# Nanobody mutations at the interface with a DUF7683 domain-containing protein

Target, a DUF7683 domain-containing protein (possibly a single domain of it): MKIIRVLEVWEKGMEGGFVGTLPLSNELPLDFLYSLFAAEQDKPDPEMKLSYLLDEARLEALQPFVEQAVDFSQFDYILSAHGVPDYE

Starting nanobody, numbered sequentially along the chain: ELQLVESGGGLVQAGGSLTVSCAASGFTISRYYMGWSRQAPGKERELVAGITPLGFTWYADTVKGRFTISRDNAKNTLYLQMNSLKPEDTAMYYCARLAFSRRSARLEPAYWGQGTQVTVSG

All structures and binding effects described here were predicted by computation, and none was measured experimentally.

## R31F/R106Y

Predicted binding was weaker for R31F/R106Y, so the starting nanobody remained the working design. In CDR1, R31 had formed a salt bridge with target E11, rested against target G17 and hydrogen-bonded to the backbone of target F18. R106 in CDR3 had only grazed target K43. The mutant could not be placed reliably, but phenylalanine cannot form a salt bridge, which may account for part of the loss.

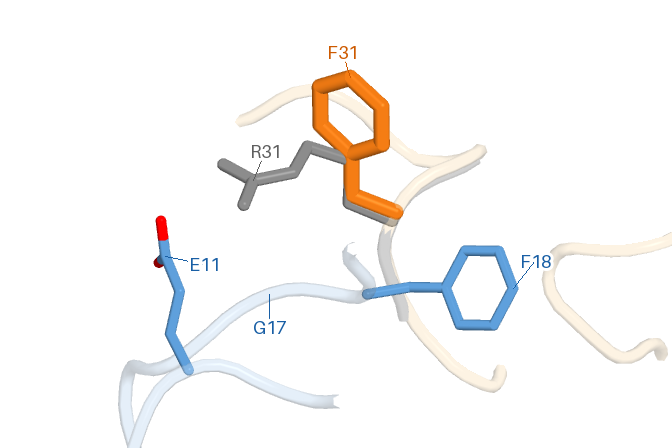
R31F beside target E11, G17 and F18, with the old side chain in gray, the new one in orange and target residues in blue. Each close-up shows one of several predicted models, with close polar atoms joined by dashes; a bond that most other predictions lack is treated as absent in the text.

## R31H/Y33N

The CDR1 pair R31H/Y33N ranked far worse than the working design and was dropped. Binder Y33 had hydrogen-bonded to target E8 and packed against both E8 and W10. No dependable binding geometry emerged for the mutant. Asparagine lacks tyrosine's reach and aromatic face, and histidine is shorter than arginine and mostly neutral, so two neighbouring anchors were probably weakened together.

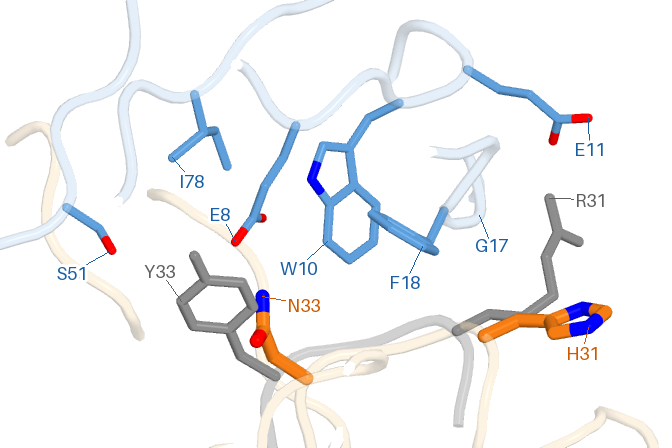
R31H/Y33N with target E8, W10, E11 and F18.

## R31Q/L54K

R31Q/L54K was predicted to destabilize the complex greatly and was not kept. L54 in CDR2 had lain against target F18 and T21. The mutant's own contacts were uncertain, but glutamine removed the charge facing target E11, while lysine put a charge where leucine had supplied nonpolar packing. Either change could have been costly.

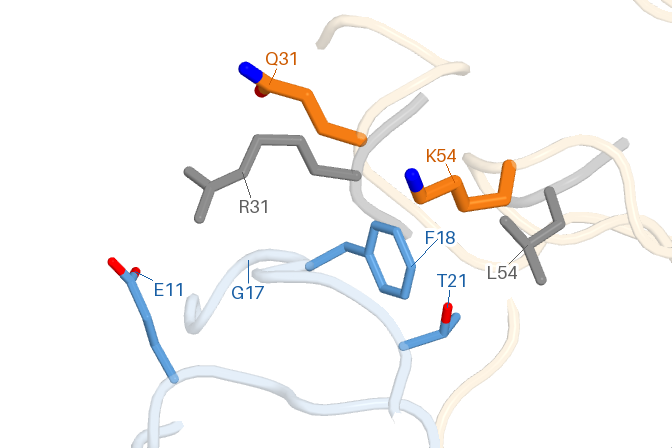
R31Q/L54K with target E11, G17, F18 and T21.

## Y32K/Y33L/L54F

Computed binding went down sharply with Y32K/Y33L/L54F, leaving the working design unchanged. Binder Y32 had covered target G16 and G17 and hydrogen-bonded to the backbone of target E15. Glycines leave the backbone exposed, which suits a flat ring. The mutant lost both CDR1 tyrosines, including the one facing target E8 and W10, and gained bulk at position 54. Its placement was unreliable, and the three effects could not be separated.

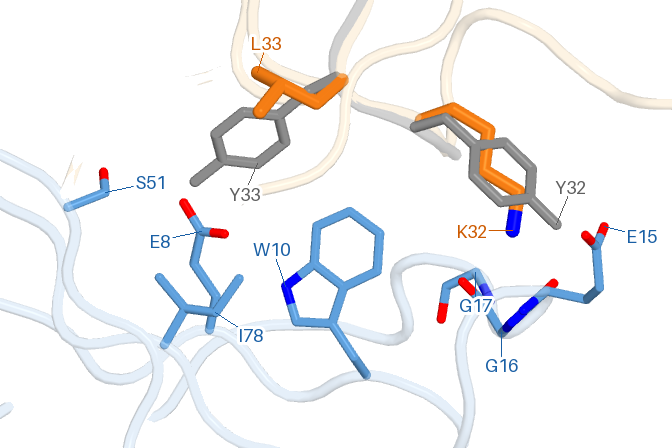
Y32K and Y33L laid onto the earlier design's pose, near target E8, W10, E15, G16 and G17.

## Y32V/F100M

Y32V/F100M had lower predicted affinity and was set aside. F100 in CDR3 had sat against target S51, L53 and I78, a largely hydrophobic patch. The prediction did not settle how the mutant bound. Flexible methionine may have filled that patch less well than a rigid ring, and valine could not supply the hydroxyl or broad face of binder Y32.

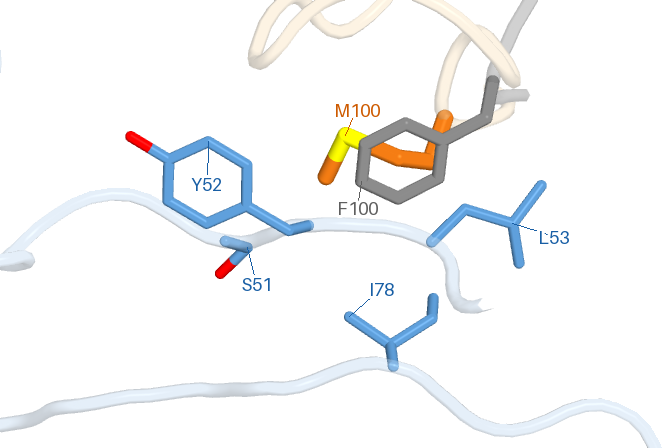
F100M with target S51, Y52, L53 and I78.

## A99H/R102Y

The CDR3 mutant A99H/R102Y was predicted to stabilize the complex and became the working design. A99 had made no consistent contact, and R102 had only brushed target G13 and M14. H99 now packed against target M14, while Y102 lay against target G13 and D76, hydrogen-bonding to the backbone of G13 and to D76. Rings with polar groups can offer packing and hydrogen bonds together, which plausibly put two underused positions to work. Neither mutation was tested alone.

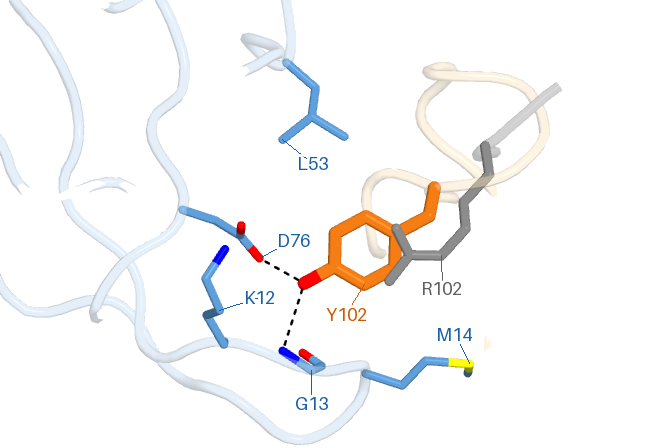
R102Y with target K12, G13, M14 and D76.

## R31V/Y111R

Against the updated working design, R31V/Y111R ranked worse and was discarded. V31 kept the backbone-to-backbone hydrogen bond with target F18, which needs no particular side chain, but lost arginine's other contacts, including the salt bridge to target E11. In CDR3, Y111 had packed against and hydrogen-bonded to target E15, and R111 formed a salt bridge there instead. The new ion pair apparently did not repay what the two positions gave up.

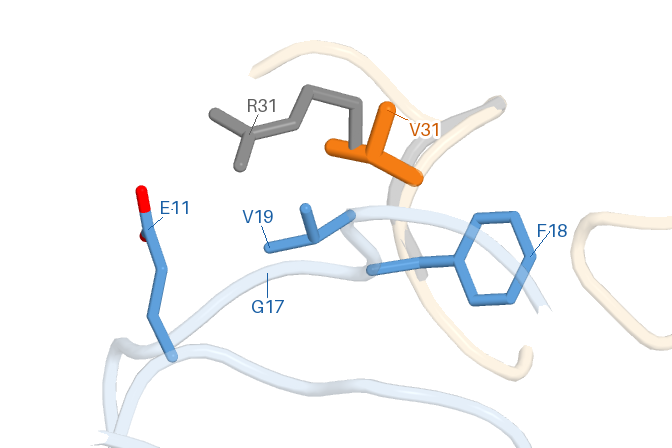
R31V with target E11, G17, F18 and V19.

## R31V/P53W

Predicted binding was much weaker for R31V/P53W, and neither mutation was carried forward. P53 in CDR2 had nestled against target W10 and F18. This mutant had no trustworthy placement, whereas the previous one carrying R31V had retained one. That comparison casts suspicion on tryptophan, which may be too large for a site occupied by a compact proline.

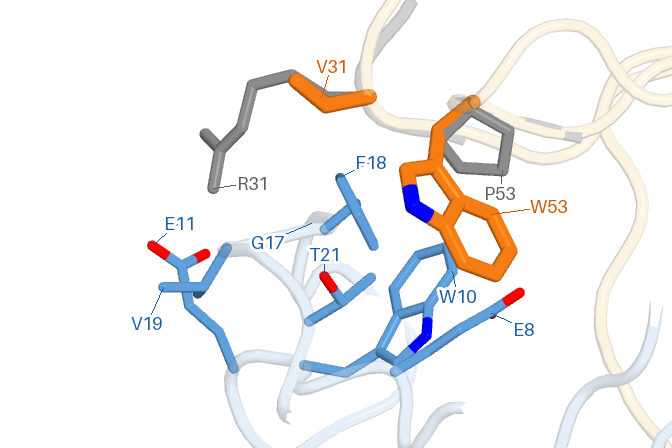
R31V/P53W superimposed on the earlier design's pose, near target W10, E11, G17 and F18.

## S101M/Y111N

S101M/Y111N lowered predicted affinity, so the working design stood. S101 had made glancing contact with target L53, and the longer methionine found no lasting partner. N111 kept neither the hydrogen bond nor the packing of tyrosine against target E15. A side chain too short to reach that glutamate is a likely explanation, although S101M may have contributed.

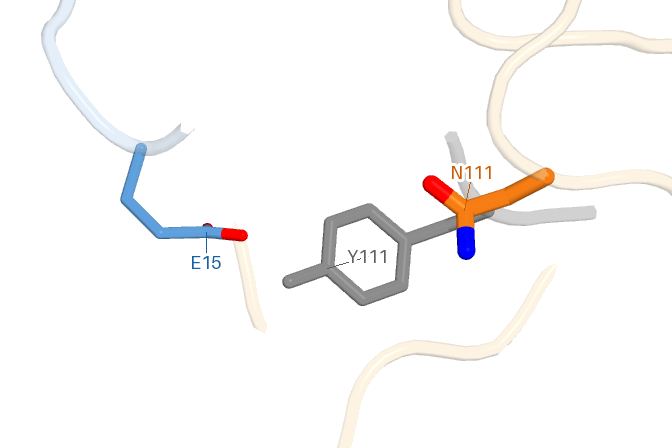
Y111N with target E15.

## T52S/F56V/A110H

Computed binding went up with T52S/F56V/A110H, and all three mutations entered the working design. In CDR2, position 52 had no regular target contact as either threonine or serine, and V56 packed against target H82 as phenylalanine had. In CDR3, H110 packed against target M14, which alanine had scarcely reached.

Hydrogen bonds also appeared elsewhere, from binder Y33 to target S51 and from binder H99 to the backbone of target G13. Fuller coverage of M14 and a subtle resettling of the loops could both have helped, but no single mutation could be credited.

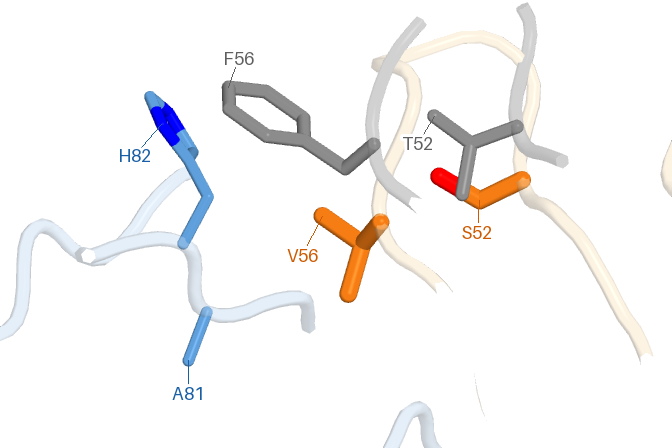
F56V and T52S with target A81 and H82.

## W58F/P109A

W58F/P109A left predicted binding about the same and was not adopted. Neither position 58 in CDR2 nor position 109 in CDR3 engaged the target consistently before or after mutation, in keeping with the lack of an effect.

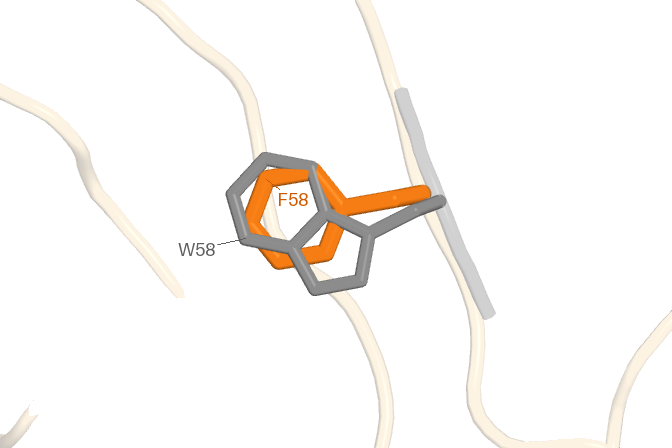
W58F, with no target residue close enough to be drawn.

## Y33N/L54S

Y33N/L54S ranked far worse and was rejected. In the working design, Y33 hydrogen-bonded to target E8 and S51 and packed against these and W10, while L54 covered target F18 and T21. The mutant's position on the target was unresolved. Two small polar side chains probably left the target's aromatic surface poorly covered.

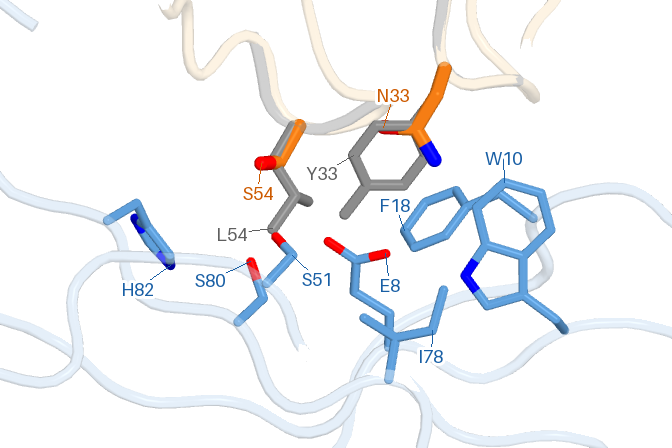
Y33N/L54S overlaid on the earlier design's pose, near target E8, W10, F18 and S51.

## W58F/A105G

Predicted affinity was higher for W58F/A105G, which became the working design. Neither position held a steady contact with the target before or after, so direct contacts did not explain the gain. W58F had made no clear difference alongside P109A, which hints at a role for A105G without isolating it. Glycine might have let CDR3 adopt a more favorable backbone shape.

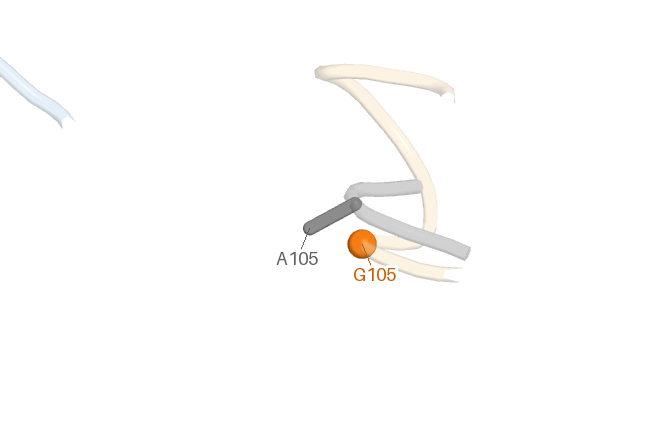
A105G, with no target residue near enough to be shown.

## P53F/H99K

P53F/H99K was predicted to destabilize the complex severely and went no further. P53 had fitted against target W10 and F18, and H99 had engaged target M14 and the G13 backbone. The mutant gave no reliable arrangement from which to read new contacts. As with P53W, a large aromatic group may have crowded the site, though losing the histidine ring could also have mattered.

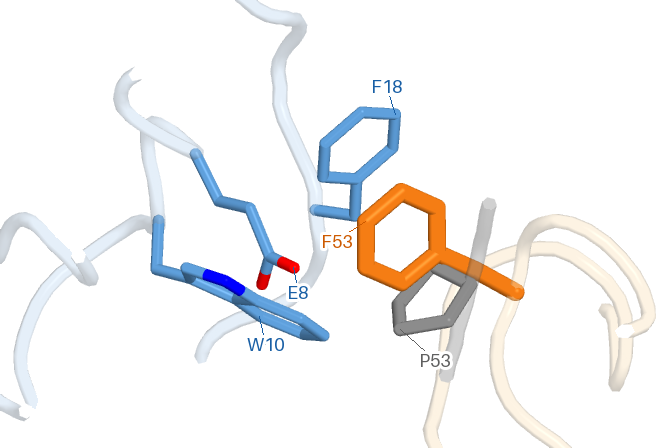
P53F with target E8, W10 and F18.

## Y33I/F100Y

With Y33I/F100Y, computed binding went down steeply, and the working design was retained. I33 still touched target W10 but lost the packing against E8 and the hydrogen bonds to E8 and S51. Y100 kept target I78 but lost S51 and L53, perhaps because its added hydroxyl suited that patch poorly.

Other contacts of the working design disappeared too: the salt bridges from framework D61 to target K43 and from binder R106 to target D42, and the hydrogen bond from binder H99 to target G13. This suggested a wider shift of the interface.

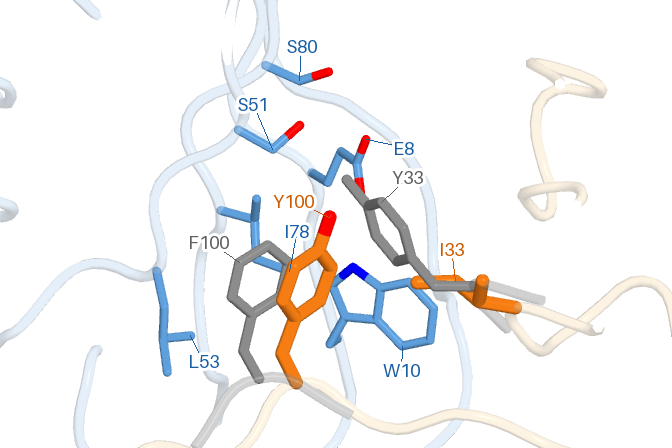
Y33I/F100Y with target E8, W10, S51, L53 and I78.

## Y32T/R97Y

Predicted affinity was far lower for Y32T/R97Y, which was not taken forward. T32 gave up tyrosine's contacts with target E15, G16 and G17 and only skimmed W10. R97 in CDR3 had formed a salt bridge with target E15, whereas Y97 merely brushed M14. Binder Y111 also lost its hold on target E15, and binder R31 its packing against target G17. The residues around this target loop therefore seemed to support one another.

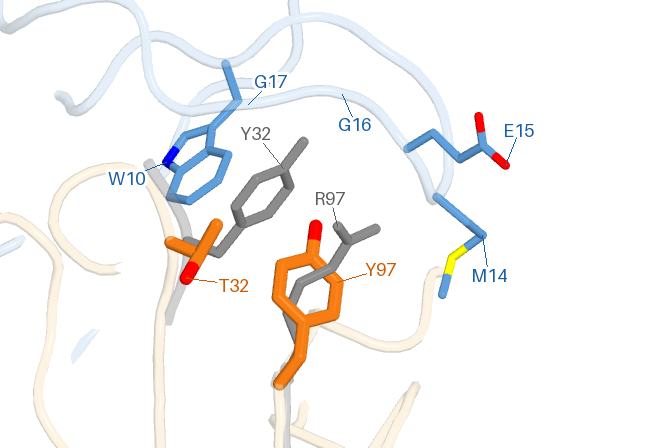
Y32T/R97Y with target W10, M14, E15, G16 and G17.

## Final design: T52S/F56V/W58F/A99H/R102Y/A105G/A110H

The best design combined A99H/R102Y, T52S/F56V/A110H and W58F/A105G. It ranked far better than the starting nanobody, and its interface was predicted with confidence.

Final sequence: ELQLVESGGGLVQAGGSLTVSCAASGFTISRYYMGWSRQAPGKERELVAGISPLGVTFYADTVKGRFTISRDNAKNTLYLQMNSLKPEDTAMYYCARLHFSYRSGRLEPHYWGQGTQVTVSG

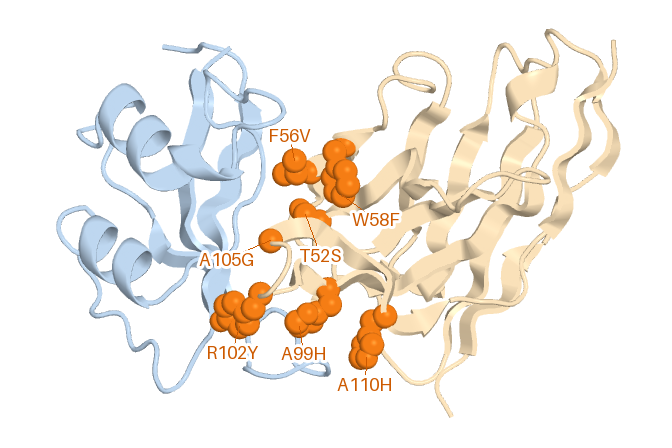
The whole final complex, with the target in pale blue, the binder in pale orange and side chains that differ from the start as orange spheres.

## What the predictions favored

The predictions favored keeping the original core. Binder R31 and R97 supplied positive charges for target E11 and E15, while Y32 and Y111 brought rings and hydrogen bonds to the same target loop. Binder Y33 combined packing against target W10 with hydrogen bonds to E8 and S51. Compact P53 and nonpolar L54 suited the surface around target F18, and F100 suited target L53 and I78. Binder D61 and R106 added salt bridges to target K43 and D42.

Predicted gains came around that core, in mutants that placed histidines at 99 and 110 against target M14 and a tyrosine at 102 against target D76. Valine sufficed at binder position 56, while S52, F58 and G105 accompanied gains without steady contacts of their own.

The predictions argued against large aromatics at binder position 53, polar or charged residues at 54, and replacing R31, Y32, Y33, R97, F100 or Y111. Because every mutant carried several changes, these preferences are inferences, best supported at positions such as 31, 32 and 33, where varied substitutions repeatedly accompanied weaker predicted binding.